Redesigning a minibinder against a PBS lyase HEAT-like repeat

The target, a PBS lyase HEAT-like repeat from Methanomicrobiales: MPETHYKRLVSCDKAEKCSVALDLAKIGKPAYQYIVQSLADENEWVRMFMAEALGNIGDAQALPNLLPLLKDEDQMVRFMAAESLGNLGSKDAIPYLEEVCREDNCFVRVSAEEAIEKILK

The starting design, a 65-residue minibinder: MSEEEKKKKLLEKVKELYKIKKKAEEEKDEKKMLEYYREFLRGMKELTETSPSAPAEFDEYRKKQ

Predicted structure:
């Protein structure tokens, strides 16, 4: 089932990308490897929903996959990556989130600030 | 309500939430930015479930803003 959803995601047209990505994200942990692979999708909605899915799964192994998304070209992806890193709870993310706080726009910065607070609680 | 009418109402709701979020950014109201963005994401997911093609319509709206 997860493989079928992933194959649809990589082959569907632009109009269907969000719907297929949400279907993949709903599978959760059984789709983990496909969610990680989909972080490289050309569509920013796919990347954002996959980042959210990893945060919801909460597996600390996703840390190295989420960190590069803090530098994504799309601010929604950067926002969600920061939020998901906060959900993972790893203090290893803090130096990267602090860089976001110094260098990103106010929209992404508030997500990074909240993520740091969540990690340090 | 028809599926088309439901899609149109959800799309208008998501556009309105997007405007509120952008205004909160201009006012640097951080609490509202987080609150409205999360409502925006929930609305986008509902819109996507109602009409798989509707998010692309919203993307065209967003890019014009």
């Amino acid at each position: 089932m997860p493989e079928t959803h992933y194959k649809r995601l990589v082959s569907c047209d632009k109009a269907e990308k969000c719907s297929v990505a949400l279907d993949l994200a709903k599978i959760g942990k059984p789709a983990y490897q496909y969610i990680v692979q989909s972080l490289a999708d050309e569509n920013e909605w796919v990347r954002m929903f996959m980042a959210e899915a990893l945060g919801n799964i909460g597996d600390a192994q996703a840390l190295p996959n989420l960190l590069p998304l803090l530098k994504d070209e799309d601010q929604m992806v950067r926002f969600m990556a920061a939020e998901s890193l906060g959900n993972l709870g790893s203090k290893d993310a803090i130096p990267y989130l602090e860089e976001v706080c110094r260098e990103d726009n106010c929209f992404v910065r508030v997500s990074a600030e909240e993520a740091i607070e969540k990690i340090l609680k | 309500m028809s599926e088309e009418e439901k899609k149109k109402k959800l799309l208008e709701k998501v556009k309105e939430l997007y405007k509120i979020k952008k205004k909160a950014e201009e006012e640097k109201d951080e609490k509202k930015m987080l609150e409205y963005y999360r409502e925006f994401l929930r609305g986008m997911k509902e819109l996507t479930e109602t009409s798989p093609s509707a998010p692309a319509e919203f993307d065209e709206y967003r890019k014009k803003q």

The site spans several target helices. It offers nonpolar side chains such as Leu22, Trp45, Phe49, Phe79 and Phe107, alongside charged ones such as Lys26, Glu52, Arg109 and Glu114. The binder lays helix 2 across this surface, with further contacts from helices 1 and 3.

Every structure and outcome here is computed, and none has been measured. Each trial applies a set of swaps to the working design, the best binder so far.

1. Problem: Binder Lys45 lies against target Leu22 and Phe49 and forms a salt bridge with target Glu52. Binder Asp59 touches and hydrogen-bonds to target Trp45, near the like-charged target Glu44. What does K45I/D59W do? Solution: The predicted effect is strongly negative, and no reliable binding arrangement emerges. Isoleucine cannot form a salt bridge, and tryptophan replaces a small hydrogen-bond acceptor with a bulky ring, so either swap could be responsible.

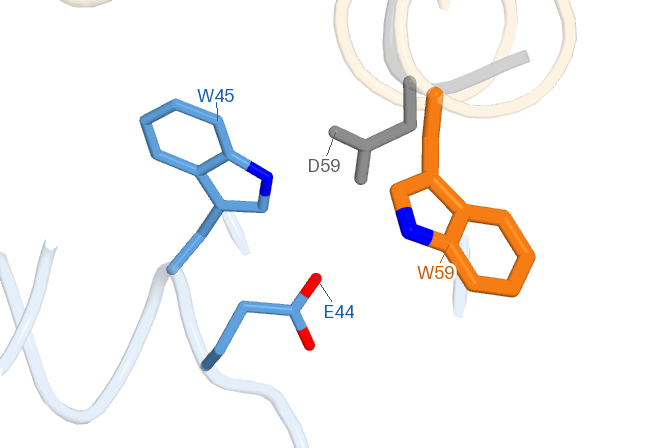
D59W beside target Glu44 and Trp45, with the old side chain gray, the new one orange and target residues blue. Each close-up shows one of several predicted models, with close polar atoms joined by dashes; the text goes by what most predictions agree on, which may be fewer bonds.

2. Problem: Binder Leu34 rests on target Phe79, Val110 and Glu114, binder Glu49 pairs with target Lys26, and binder Asp59 hydrogen-bonds to target Trp45. How does L34R/E49D/D59K fare? Solution: It is predicted to impair binding, and its placement is uncertain. Plausible costs include a charge on a nonpolar patch, a shorter reach toward target Lys26 and a lost hydrogen-bond acceptor.

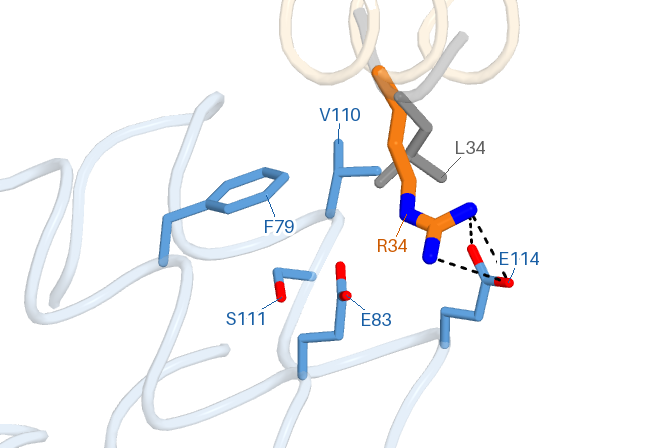
L34R among target Phe79, Glu83, Val110, Ser111 and Glu114.

3. Problem: Binder Phe40 contacts target Trp45, binder Lys45 bridges to target Glu52, and Pro52 in the binder's loop meets target Ser19. What follows from F40Q/K45N/P52R? Solution: Affinity is expected to fall sharply. There is no dependable pose to inspect, but giving up an aromatic ring, a salt bridge and a rigid loop residue together may undermine the fit.

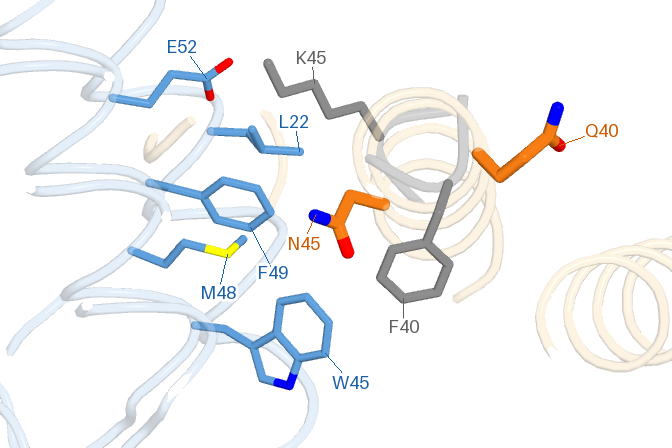
K45N and F40Q, laid onto the earlier design's pose, with target Leu22, Trp45, Met48, Phe49 and Glu52.

4. Problem: Binder Met33 touches target Cys106, binder Thr48 sits against target Cys18, Ser19 and Leu22, and binder Ala54 has no steady partner. What happens with M33K/T48A/A54V? Solution: These swaps are predicted to diminish binding, and the binder cannot be placed with confidence. Lysine's charge and alanine's small size may weaken packing at opposite ends of helix 2.

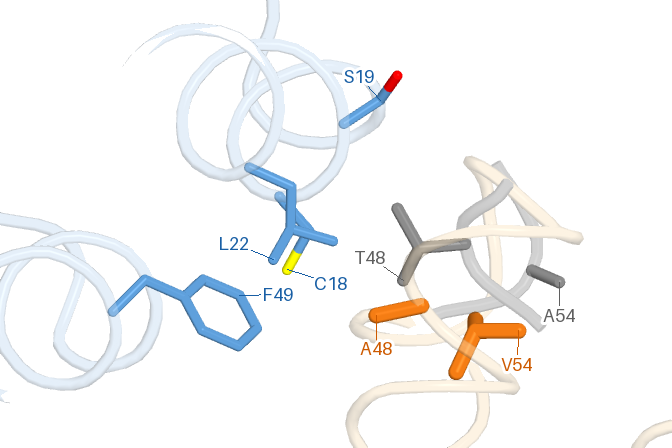
T48A and A54V with target Cys18, Ser19, Leu22 and Phe49.

5. Problem: Binder Lys19, in helix 1, makes no lasting target contact, while binder Met44 leans on target Trp45. What comes of K19E/M44I? Solution: The predicted effect is strongly positive, and this becomes the working design. Binder Ile44 still meets target Trp45, now joined by binder Pro55. Binder Lys63 no longer sits near the like-charged target Lys14, though binder Lys21 loses target Phe107 and binder Arg62 loses its bridge to target Glu44. A stiffer side chain at 44 or the charge reversal at 19 might help, but the contacts do not settle why.

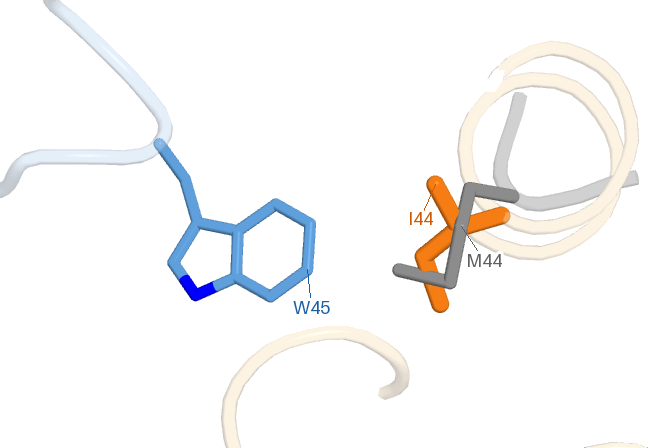
M44I next to target Trp45.

6. Problem: Binder Lys21 now only grazes target Gln75, and binder Thr50 and Ala56 have no regular target partners. What is the effect of K21A/T50V/A56L? Solution: The set is expected to reduce affinity. Binder Leu56 reaches target Lys14 and Ala15, while binder Ala21 and Val50 make no steady contact. The new packing is apparently outweighed by a cost that the contacts do not reveal.

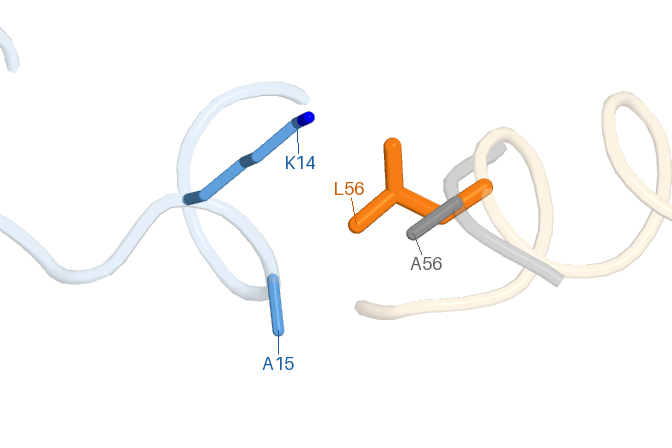
A56L alongside target Lys14 and Ala15.

7. Problem: In binder helix 3, Ala54 and Ala56 have no steady hold on the target, whereas Asp59 hydrogen-bonds to target Trp45. Where does A54G/A56L/D59N lead? Solution: It is predicted to impair binding severely. The pose shifts, and none of the new residues holds a target contact. Binder Pro52 leaves target Ser19, while binder Phe40 gains target Met76. Glycine may loosen the helix just as its polar anchor is altered.

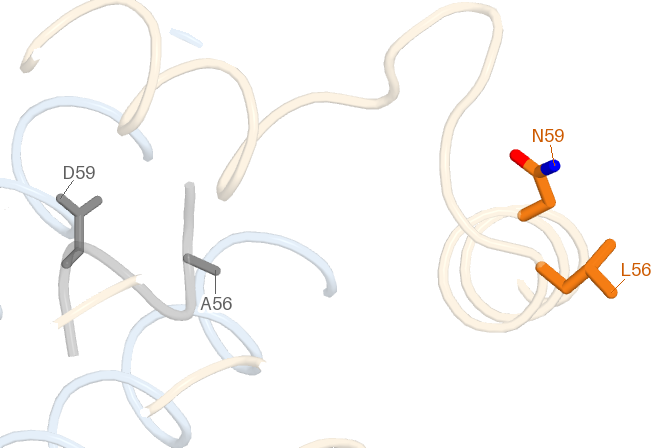
D59N and A56L, with the old binder laid onto the new pose and no target residue close enough to draw.

8. Problem: None of binder Thr50, Ala56 and Tyr61 consistently touches the target. How does T50V/A56L/Y61W turn out? Solution: It is predicted to boost binding, and all three swaps enter the working design. Binder Leu56 settles against target Lys14 and Ala15, binder Lys21 regains target Phe107, and binder Pro55 leaves target Trp45. Binder Val50 and Trp61 have no steady partners. Leucine's reach plausibly helps, yet trial 6 also contains T50V/A56L, so the difference presumably lies in keeping binder Lys21, adding Trp61, or both.

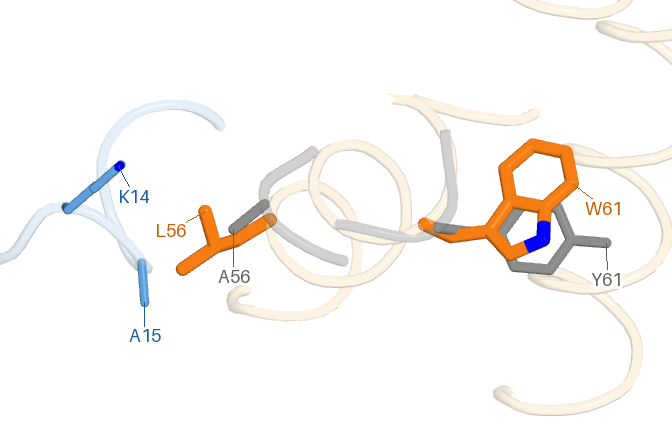
A56L and Y61W with target Lys14 and Ala15.

9. Problem: Binder Glu25 brushes target Gln75 and Phe107, binder Leu56 covers target Lys14 and Ala15, and binder Phe58 meets target Trp45. What does E25R/L56S/F58H bring? Solution: Predicted binding drops steeply, and the variant has no trustworthy pose. Making two nonpolar contact residues more polar probably weakens the grip of helix 3, although the charge reversal may also contribute.

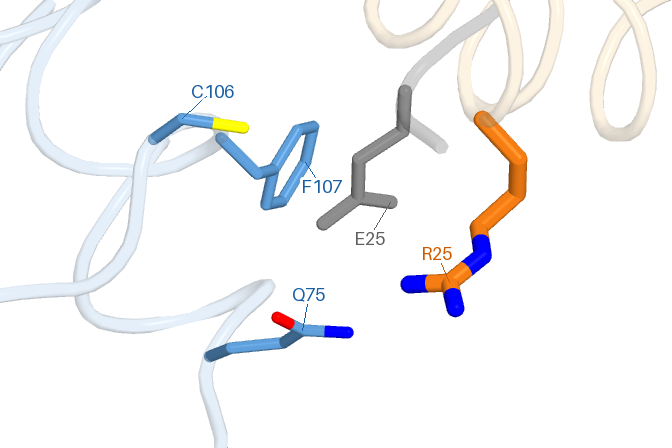
E25R, laid onto the earlier design's pose, near target Gln75, Cys106 and Phe107.

10. Problem: Binder Lys21 lies on target Phe107, and binder Asp59 bonds to target Trp45 close to the negative target Glu44. How does K21A/D59N compare? Solution: The pair is expected to reduce affinity greatly. Binder Asn59 hydrogen-bonds to both target Glu44 and Trp45, but binder Ala21 loses target Phe107. Binder Tyr37 and Leu56 also lose target Phe79 and Ala15, respectively, while binder Phe40 and Leu41 gain contacts. An extra hydrogen bond seems not to offset the rearranged packing, and neither swap can be blamed alone.

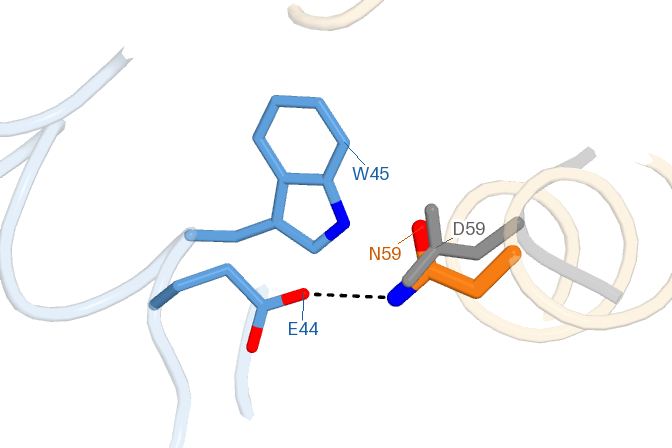
D59N with target Glu44 and Trp45.

11. Problem: Binder Glu3 has no steady target contact, binder Met33 nestles among target Cys106, Phe107 and Val110, and binder Leu56 meets target Lys14 and Ala15. What results from E3D/M33K/L56K? Solution: A large negative effect is predicted. Binder Lys33 only skims target Cys106, binder Lys56 disengages, and binder Glu30 loses its bridge to target Arg109. Both sites likely prefer uncharged packing, and target Lys14 may repel a neighboring lysine.

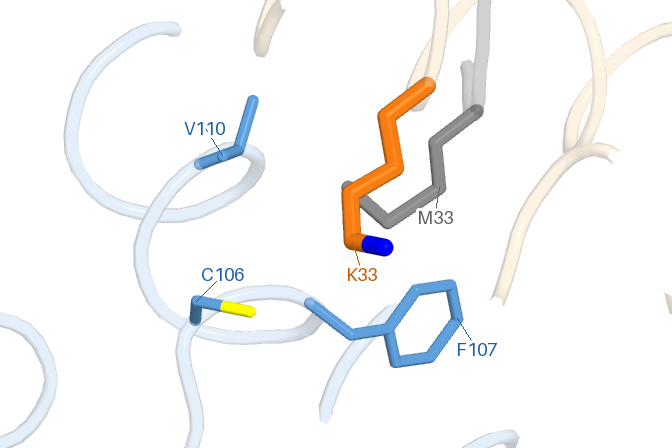
M33K beside target Cys106, Phe107 and Val110.

12. Problem: Binder Arg38 forms salt bridges with target Glu83 and Glu114, binder Lys45 pairs with target Glu52, and binder Pro52 touches target Ser19. What about R38I/K45R/P52I? Solution: This combination is predicted to diminish binding markedly, leaving the pose unresolved. Removing the charge that complements those paired glutamates is a likely cost, though a bulkier residue at 45 or a looser loop could matter too.

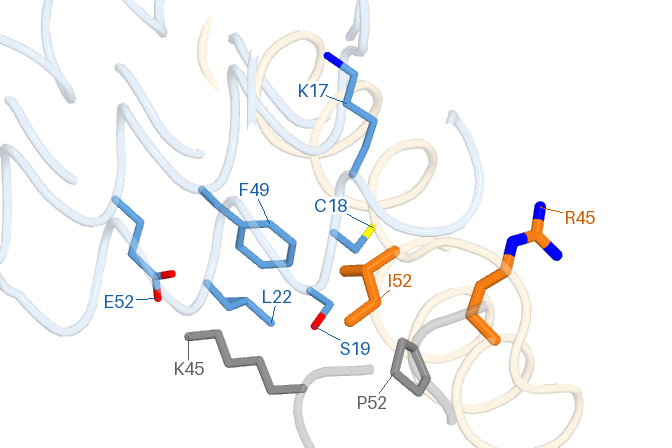
K45R and P52I, laid onto the earlier design's pose, with target Lys17, Cys18, Ser19, Leu22, Phe49 and Glu52.

13. Problem: Binder Glu30 bridges to target Arg109 and touches target Val110, near the like-charged target Glu113. Binder Arg38 pairs with target Glu83 and Glu114, and binder Phe40 meets target Trp45. What does E30Q/R38A/F40G change? Solution: Expected affinity is much lower. Binder Gln30 retains only target Val110, and binder Ala38 and Gly40 lose their partners. Any relief from repulsion probably counts for less than the missing salt bridges and aromatic packing.

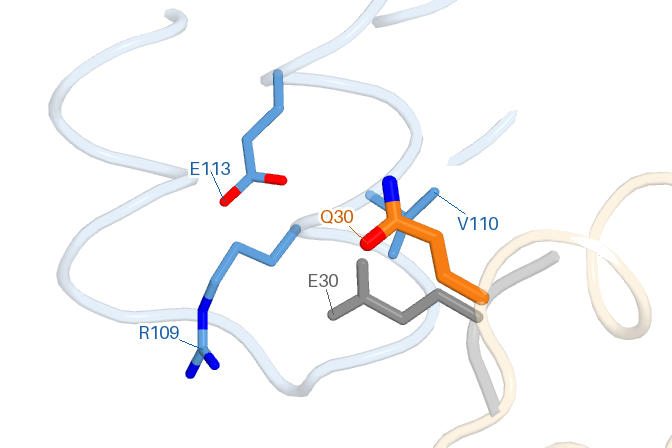
E30Q near target Arg109, Val110 and Glu113.

14. Problem: Binder Leu34 contacts target Phe79 and Val110, binder Thr48 fits against target Cys18, Ser19 and Leu22, and binder Ala54 lacks a steady partner. How does L34I/T48A/A54V perform? Solution: It is predicted to impair binding substantially. Binder Ile34 adds target Phe107 as binder Lys21 loses it, binder Ala48 scarcely reaches its neighbors, and binder Val54 gains nothing. Trial 4 shares T48A/A54V, which casts suspicion on that pair without isolating either swap.

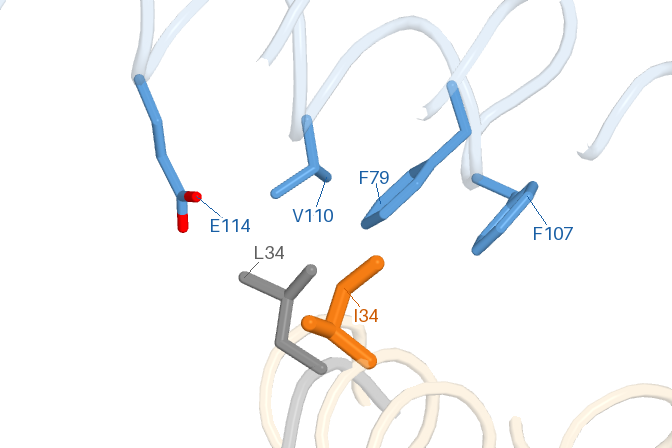
L34I among target Phe79, Phe107, Val110 and Glu114.

15. Problem: Binder Val14 makes no regular target contact, binder Lys21 touches target Phe107, and binder Leu56 spans target Lys14 and Ala15. What happens under V14I/K21A/L56A? Solution: The predicted effect is heavily negative. Binder Ala21 loses its contact, binder Ala56 keeps only target Ala15, and binder Thr48 slips off target Cys18. The alanines are probably too short, though binder Ile14, still without a target partner, could disturb the fold.

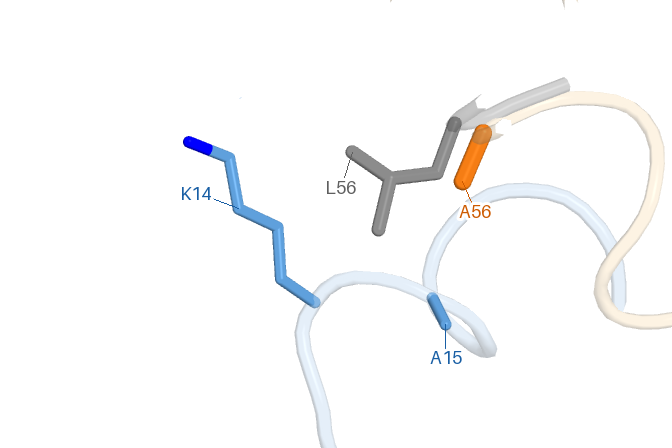
L56A with target Lys14 and Ala15.

16. Problem: Binder Glu49 pairs with target Lys26, binder Ser53 lightly touches target Ala15, and binder Asp59 bonds to target Trp45. What is the outcome of E49R/S53N/D59E? Solution: The swaps are expected to reduce affinity considerably. Binder Arg49 loses the salt bridge, binder Asn53 still grazes target Ala15, and binder Glu59 keeps its hold on target Trp45. Reversing the charge opposite a lysine is the likeliest cause, though it is not tested alone.

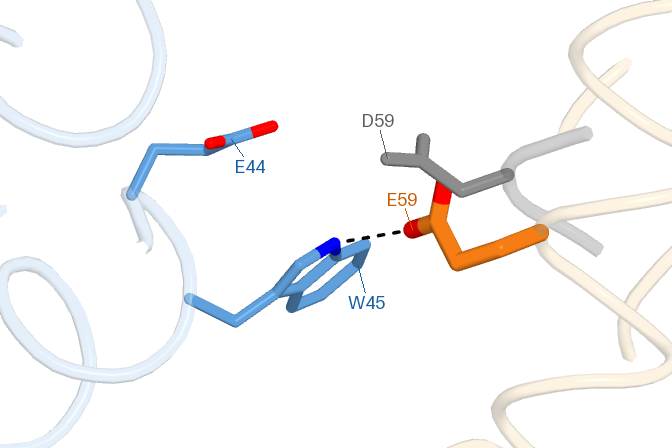
D59E beside target Glu44 and Trp45.

17. Problem: Binder Tyr37 rests against target Phe79 and Phe107, and binder Ile44 against target Trp45. How does Y37F/I44M play out? Solution: Predicted binding is essentially unchanged, and the working design stays. Binder Phe37 keeps both rings and adds target Met76, and binder Met44 still meets target Trp45, while binder Glu30 loses its salt bridge. Unless the swaps offset each other, the tyrosine hydroxyl looks dispensable and isoleucine alone seems unlikely to explain trial 5.

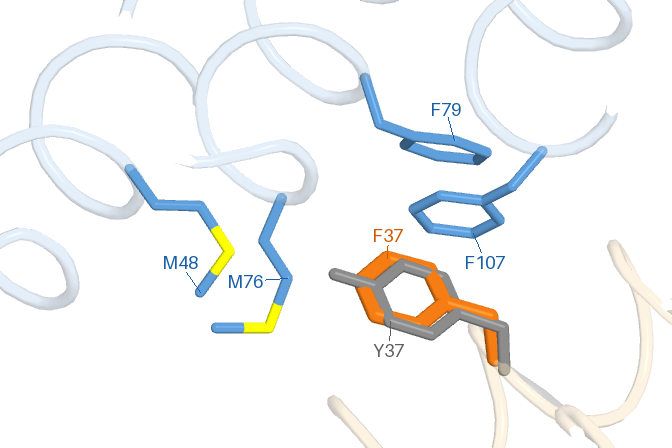
Y37F with target Met48, Met76, Phe79 and Phe107.

The best design comes from trial 8. It carries K19E/M44I/T50V/A56L/Y61W, has a confidently modelled interface and is predicted to bind far better than the start.

Its sequence: MSEEEKKKKLLEKVKELYEIKKKAEEEKDEKKMLEYYREFLRGIKELTEVSPSAPLEFDEWRKKQ

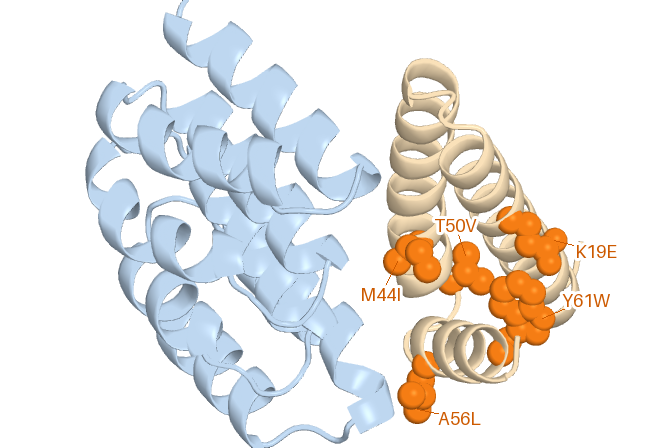
The whole final complex, with the target pale blue, the binder pale orange and side chains that differ from the start as orange spheres.

For this target, the predictions favor a nonpolar stripe along binder helix 2. Binder Met33, Leu34 and an aromatic ring at 37 cover the patch around target Phe79, Phe107 and Val110, with binder Lys21 reaching in from helix 1. Binder Phe40, Phe58 and isoleucine or methionine at 44 surround target Trp45, which also hydrogen-bonds to binder Asp59. Binder Leu41 meets target Met48, while binder Thr48, Pro52, Pro55 and Leu56 line the target stretch from Lys14 to Leu22.

The predictions also favor matched charges: binder Arg38 opposite target Glu83 and Glu114, binder Lys45 opposite target Glu52, binder Glu49 opposite target Lys26 and, less certainly, binder Glu30 opposite target Arg109. Binder Glu19, Val50 and Trp61 are carried along without a clear interface role. Because the swaps come in groups, single-position lessons remain inferences, but the predictions argue against removing or reversing those paired charges, shrinking packing residues, putting charges at 33, 34 or 56, and introducing glycine into the helices.